# Minibinder variants against muconolactone Delta-isomerase

The target is bacterial muconolactone Delta-isomerase.

Target sequence: MEFLVNIEIALPDGLDPHQVDRLRAAERQRAAELAQAGVLVRLWRVPGRWANWGLWRTRGEPDLQRALTSLPMYQYMSVQIHPLHPHPNDPAQTA

Starting binder sequence: SEALRRKLERMSPEEVLRALERYHRRRGEDPAMAALTRRMFEAGDLSEAGLRRLAYGLFAVDEQ

Predicted starting complex, target first:
């Protein structure tokens, strides 16, 4: 099952820059693991904001939520989840 | 679920961490996931509020 997920990150004031660097590195590593597992399929940056859109594939929303909460920066994320179904006119389905 | 949020607020951080460990164990998950959460909390990279928010995000799925 596929989901279009919007994530925006907002850090609280006063985080140590070294701590932020550690969190960003851990986030990159975890995102790579999820991509390698086929869970995180695509990711696009929103220009000018610390935000992205992602195409996620899991068995259902419970497994999606588990994957999202495994992201080191989840505590600072605003998350919107949009479940998707296949569309008969999807060009990728005819390839 | 306001009731779940209030329950999590009454729990100590250690109680929340152990509840997360039980959750992952029940699902047959790699213990490394729960261990990472504990390590981040002990290192100060996950706040008490962040820990509770993470737990809410997981446990709220099971309320349905």
């Amino acid at each position: 099952m596929e989901f279009l997920v919007n994530i925006e990150i907002a850090l609280p004031d006063g985080l140590d820059p070294h701590q932020v660097d550690r969190l960003r590195a851990a986030e990159r590593q975890r995102a790579a693991e999820l991509a390698q597992a086929g869970v995180l399929v695509r990711l696009w940056r929103v220009p000018g904001r610390w935000a992205n859109w992602g195409l996620w594939r899991t068995r259902g929303e419970p497994d999606l939520q588990r994957a999202l909460t495994s992201l080191p920066m989840y505590q600072y994320m605003s998350v919107q989840i949009h479940p998707l179904h296949p569309h008969p006119n999807d060009p990728a389905q005819t390839a | 679920s306001e009731a779940l949020r209030r329950k999590l607020e009454r729990m100590s951080p250690e109680e929340v961490l152990r509840a997360l460990e039980r959750y992952h164990r029940r699902r047959g998950e790699d213990p490394a996931m729960a261990a990472l959460t504990r390590r981040m909390f002990e290192a100060g990279d996950l706040s008490e509020a962040g820990l509770r928010r993470l737990a809410y995000g997981l446990f709220a799925v099971d309320e349905q």

Nothing here is measured: all structures and effects on binding are computed predictions.

Step 1. With Y23I/M40W/G44D, the binder's hold is predicted to loosen relative to the starting design, which remains the reference. In that design, binder Tyr23 grazes target Arg66, Met40 rests on target Pro72, and the Gly44 backbone hydrogen-bonds to target Gln19. The variant cannot be placed reliably, and no single swap can be blamed.

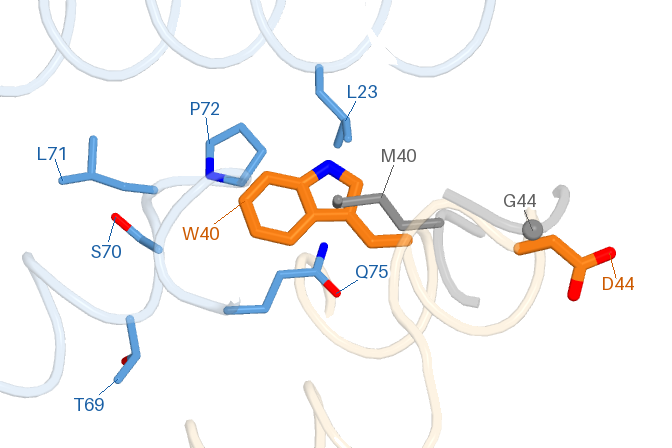
M40W/G44D near target Leu23, Pro72 and Gln75, with old side chains in gray, new ones in orange and target residues in blue. Only one of the repeated predictions is pictured each time, with dashes for its possible hydrogen bonds; the discussion ignores those that don't recur across predictions.

Step 2. Computationally, the binder carrying Y23W/D45T/R53M binds less well than the reference, and its position is uncertain. The swaps remove binder Asp45, which pairs with target Arg22 and Gln19, and binder Arg53, which hydrogen-bonds to the target backbone at Tyr74, Gln75 and Met77. Losing these polar groups may be costly, though the added bulk at binder position 23 could also contribute.

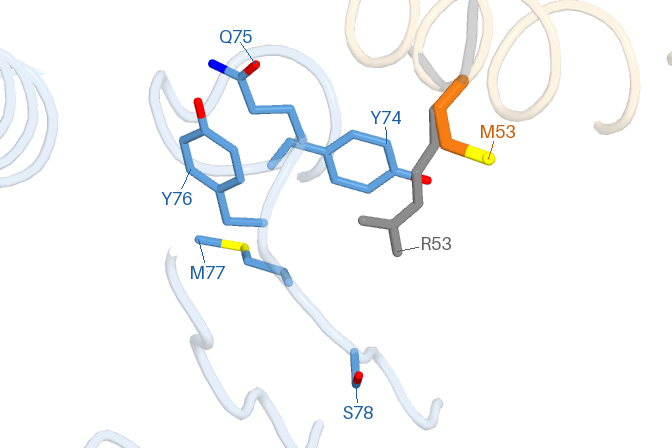
R53M laid onto the reference pose, beside target Tyr74 through Ser78.

Step 3. The M33I/R53K/L58Y variant has far stronger predicted binding and becomes the reference. Binder Tyr58 keeps the leucine's packing against target Arg66, extends to target Thr69 and hydrogen-bonds to the backbone of target Ser70. Binder Lys53 retains the bonds to target Tyr74 and Met77 and lies against Tyr74 and Gln75, while binder Ile33 only skims target Arg30, where methionine packed. Elsewhere, binder Leu54 settles against target Thr69, Tyr74 and Gln75, and binder Gly57 loses a backbone bond to target Gln65. The tyrosine's reach is a plausible contributor, but the three swaps arrive together.

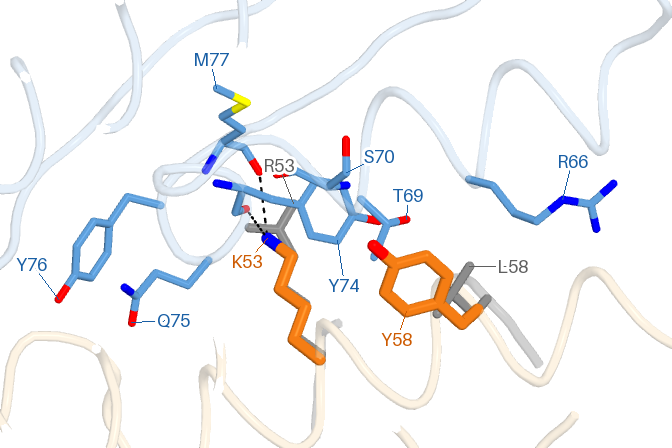
R53K/L58Y with target Arg66, Thr69, Ser70 and Tyr74 through Met77.

Step 4. In mutant Y58T, predicted binding is greatly diminished. Binder Thr58 hydrogen-bonds to target Thr69 but gives up the ring's packing and the bond to target Ser70. Binder Leu54 also loses target Thr69 and Gln75, and a new salt bridge from binder Glu29 to target Arg66 does not compensate. This suggests that the large ring matters, and Tyr58 stays.

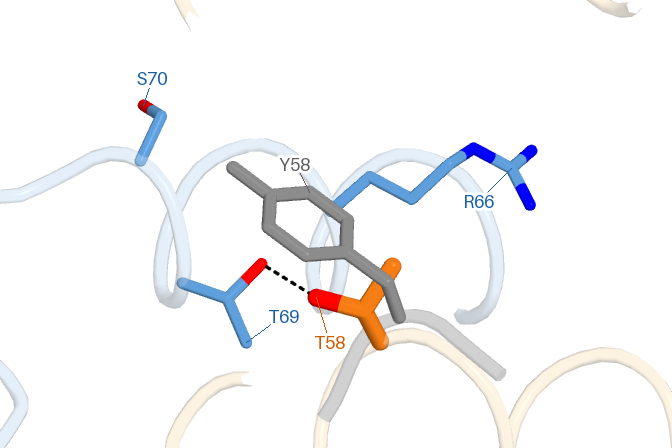
Y58T with target Arg66, Thr69 and Ser70.

Step 5. The E29L swap boosts predicted affinity and is carried forward. In a binder loop, Glu29 hardly reaches target Arg66, whereas leucine packs against it, presumably using the arginine's hydrocarbon stem. Binder Ile33 also closes onto target Arg30 and Ser70. The gain comes even though binder Tyr23 loses packing with target Arg66 and binder Arg27 loses its salt bridge to target Asp63.

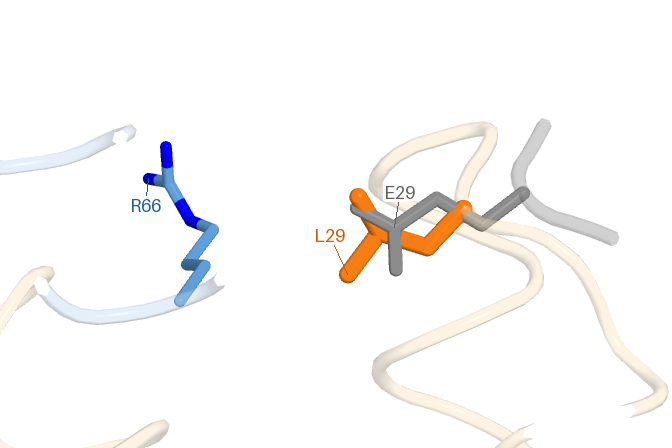
E29L beside target Arg66.

Step 6. With D45E present, the binder's hold is expected to loosen, so Asp45 stays. In this binder loop, glutamate keeps the salt bridge to target Arg22 and the backbone bond to target Gln75, but merely leans on target Gln19 where aspartate forms a hydrogen bond. The extra methylene probably spoils the carboxylate's fit between its partners.

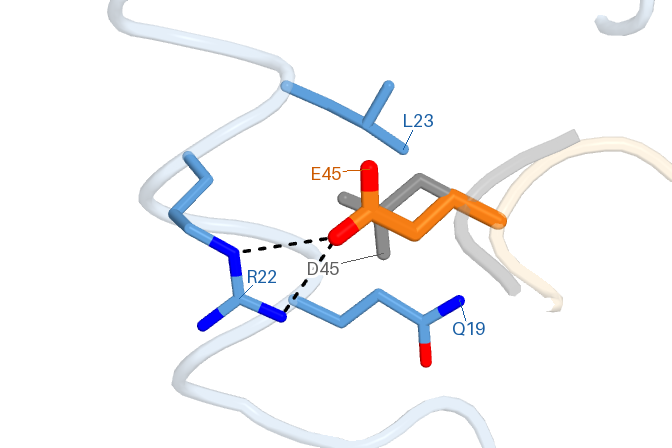
D45E with target Gln19, Arg22 and Leu23.

Step 7. Computationally, the binder carrying G57A binds comparably to the reference, which is kept. Gly57, in the binder's fourth helix, lightly touches target Gln65, Thr69 and Tyr74. Alanine packs against the latter two, so there seems to be room for a methyl group but little reward for it.

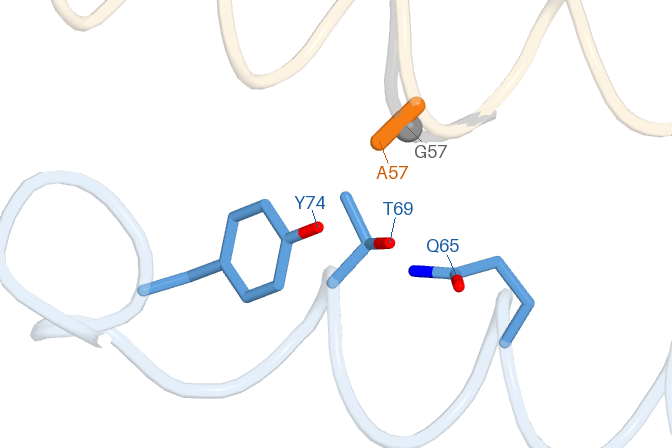
G57A with target Gln65, Thr69 and Tyr74.

Step 8. The G50E variant has far weaker predicted binding than the reference and is dropped. Binder Gly50, also in the fourth helix, just brushes target Gln75, and with glutamate no dependable bound arrangement emerges. A long, charged side chain may not fit where the helix approaches the target.

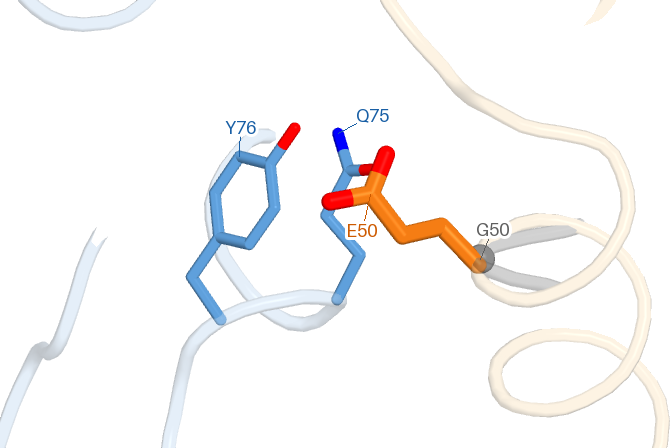
G50E laid onto the reference pose, beside target Gln75 and Tyr76.

Step 9. In mutant L54V, predicted binding is enhanced, making it the new reference. Leu54 in the binder's fourth helix presses against target Thr69, Tyr74 and Gln75, while valine only grazes the first two. Reduced contact does not explain the gain, though a smaller residue might let its neighbors seat more comfortably.

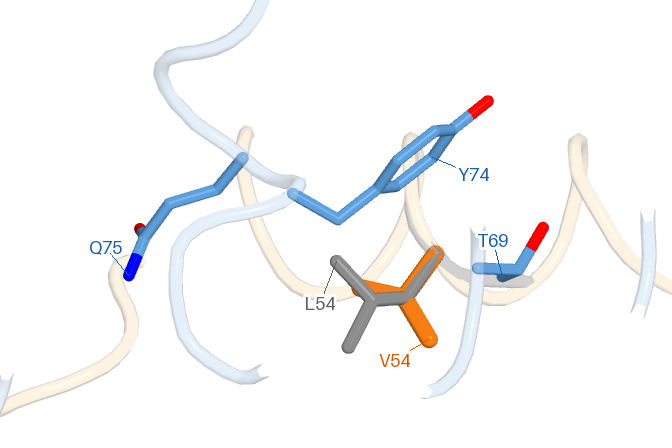
L54V with target Thr69, Tyr74 and Gln75.

Step 10. The M40Y swap compromises predicted affinity and is not kept. Both residues lie against target Pro72 from the binder's third helix, and binder Asp45 even gains packing with target Gln19. The contacts leave the loss unexplained; flexible methionine may adapt to this surface better than a rigid ring.

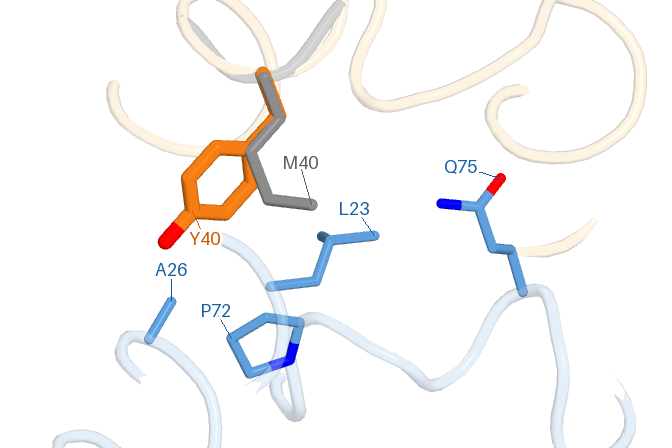
M40Y with target Leu23, Ala26, Pro72 and Gln75.

Step 11. With R27W/D45E/L46T, the binder's hold is predicted to loosen sharply, and the reference stands. Binder Trp27 replaces a positive charge near target Arg66 with packing, and binder Thr46 adds a hydrogen bond to target Gln75. However, binder Glu45 loses the hydrogen bond to target Gln19 and shifts its backbone bond from target Gln75 to Tyr76. Binder Gly44 and Ser47 lose their backbone bonds to target Gln19 and Gln75, and binder Leu29 leaves target Arg66. New packing by binder Leu36 and Met40 does not offset what looks like a displaced loop. D45E is unfavorable alone, but the other swaps' shares are unknown.

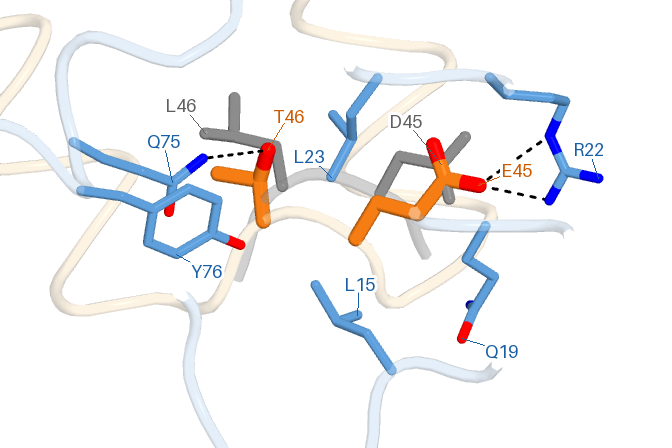
D45E/L46T with target Gln19, Arg22, Gln75 and Tyr76.

Step 12. Computationally, the binder carrying R27Q/M40G/G57Y binds far less well than the reference and has no reliable placement. Glycine strips away the binder side chain that covers target Pro72, and tyrosine adds bulk where binder Gly57 faces target Gln65, Thr69 and Tyr74. Either could hurt, and the effect of removing binder Arg27's charge cannot be separated out.

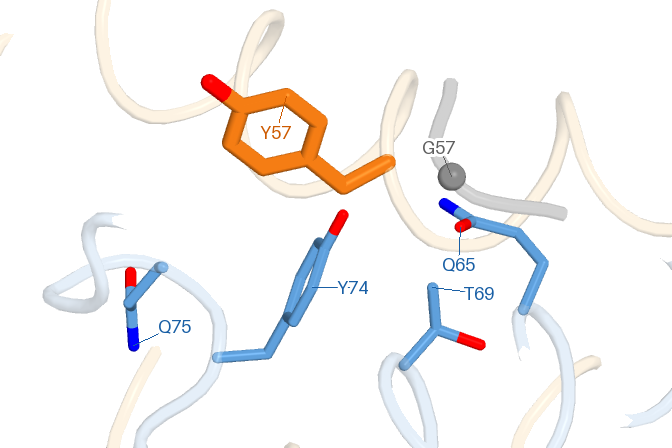
G57Y with target Gln65, Thr69, Tyr74 and Gln75.

Step 13. The D45S variant has weaker predicted binding than the reference and is set aside. Binder Ser45 touches target Leu23 and makes backbone bonds to target Gln75 and Tyr76, but lacks aspartate's links to target Arg22 and Gln19. The backbone bond to target Gln19 also moves from binder Gly44 to Ala43. Together with D45E, this suggests that both charge and length matter.

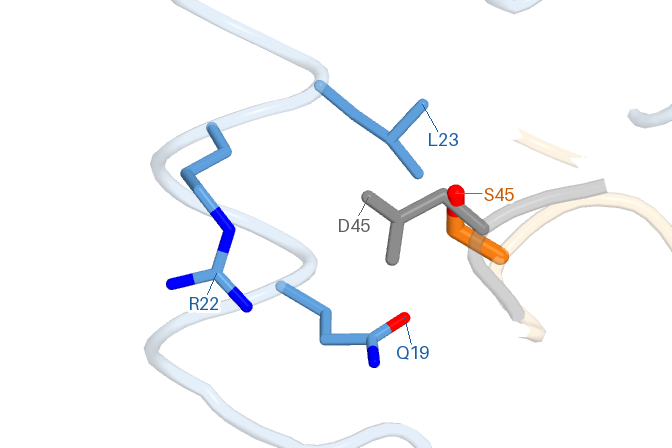
D45S with target Gln19, Arg22 and Leu23.

Step 14. In mutant L36M, predicted binding is essentially preserved. Methionine reaches from the binder's third helix to rest on target Pro72, which leucine scarcely meets. The added contact brings no clear benefit, so the reference keeps Leu36.

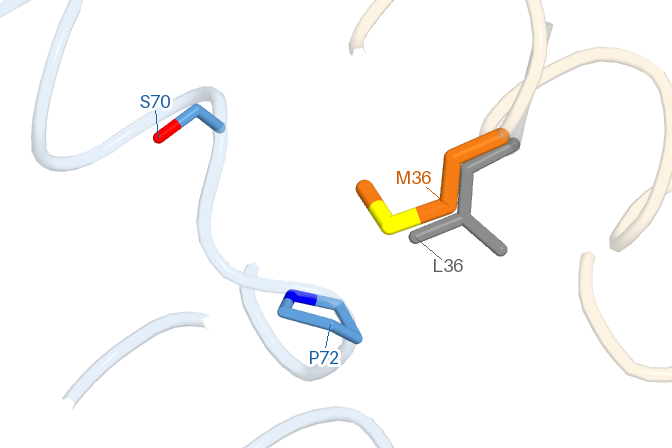
L36M with target Ser70 and Pro72.

Step 15. The G57I swap severely compromises predicted affinity and is dropped. The model finds no trustworthy arrangement for the complex. Since alanine is tolerated at this binder position, the gap facing target Gln65, Thr69 and Tyr74 probably accepts a methyl group but not a larger, branched side chain.

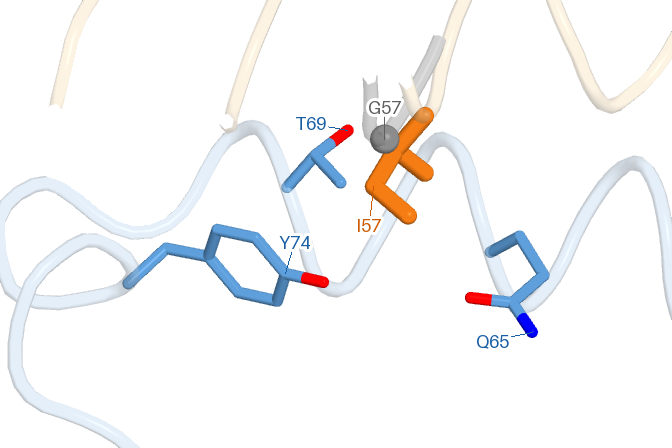
G57I with target Gln65, Thr69 and Tyr74.

Step 16. With L29V present, the binder's hold is expected to loosen greatly, so Leu29 stays. Leucine lies against target Arg66, whereas valine makes no lasting contact with the target. Hydrophobic character alone seems insufficient in this binder loop without the length to reach the arginine.

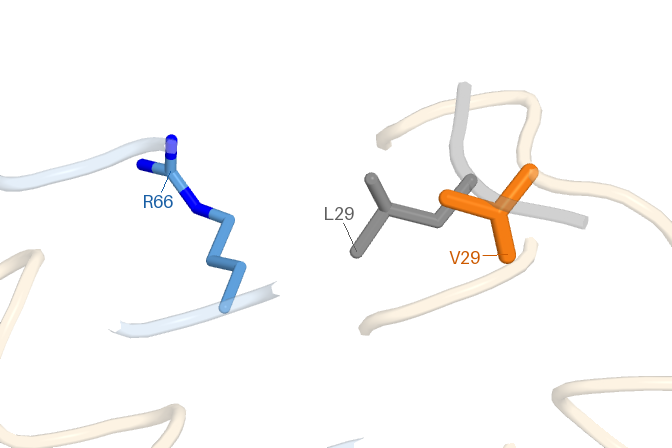
L29V beside target Arg66.

Step 17. Computationally, the binder carrying I33L binds on par with the reference, which is unchanged. Both isomers pack against target Arg30 and Ser70 from the binder's third helix, suggesting that the branch point matters little here.

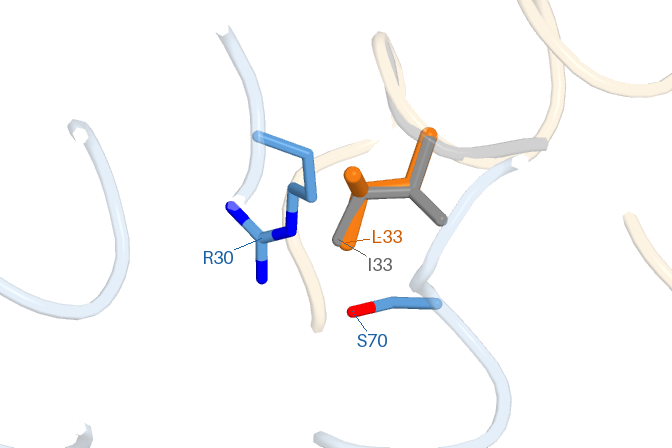
I33L with target Arg30 and Ser70.

The best design carries E29L/M33I/R53K/L54V/L58Y. It is predicted to bind far better than the start, and its interface is modelled with confidence.

Final binder sequence: SEALRRKLERMSPEEVLRALERYHRRRGLDPAIAALTRRMFEAGDLSEAGLRKVAYGYFAVDEQ

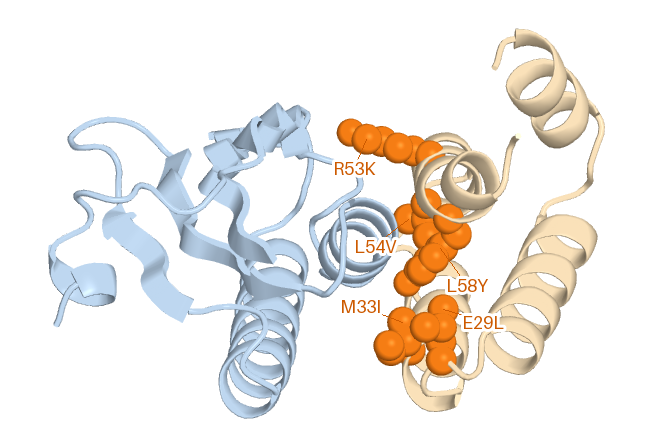
The final complex, with the target in pale blue, the binder in pale orange and side chains that differ from the start as orange spheres.

The predictions favor a binder that packs around target Arg66, using a leucine at binder position 29 and a tyrosine at 58 that also covers target Thr69. Binder Tyr23 and Asp62 add a hydrogen bond and a salt bridge to the same arginine, while binder Val61 rests on target Pro62 and Gln65. In the binder's third helix, isoleucine or leucine at 33 suits target Arg30 and Ser70, and methionine at 40 suits target Pro72.

The favored polar contacts come from a short acidic residue, binder Asp45, facing target Gln19 and Arg22, with the surrounding loop backbone bonded to target Gln19 and Gln75. Binder Lys53 donates hydrogen bonds to the target backbone at Tyr74, Gln75 and Met77. Nearby, the binder's fourth helix fares best with compact residues: glycine at 50, valine at 54, and glycine or alanine at 57. The predictions disfavor glutamate at binder position 50, bulk at 57, tyrosine at 40, shorter side chains at 29 or 58, and lengthening or neutralizing Asp45.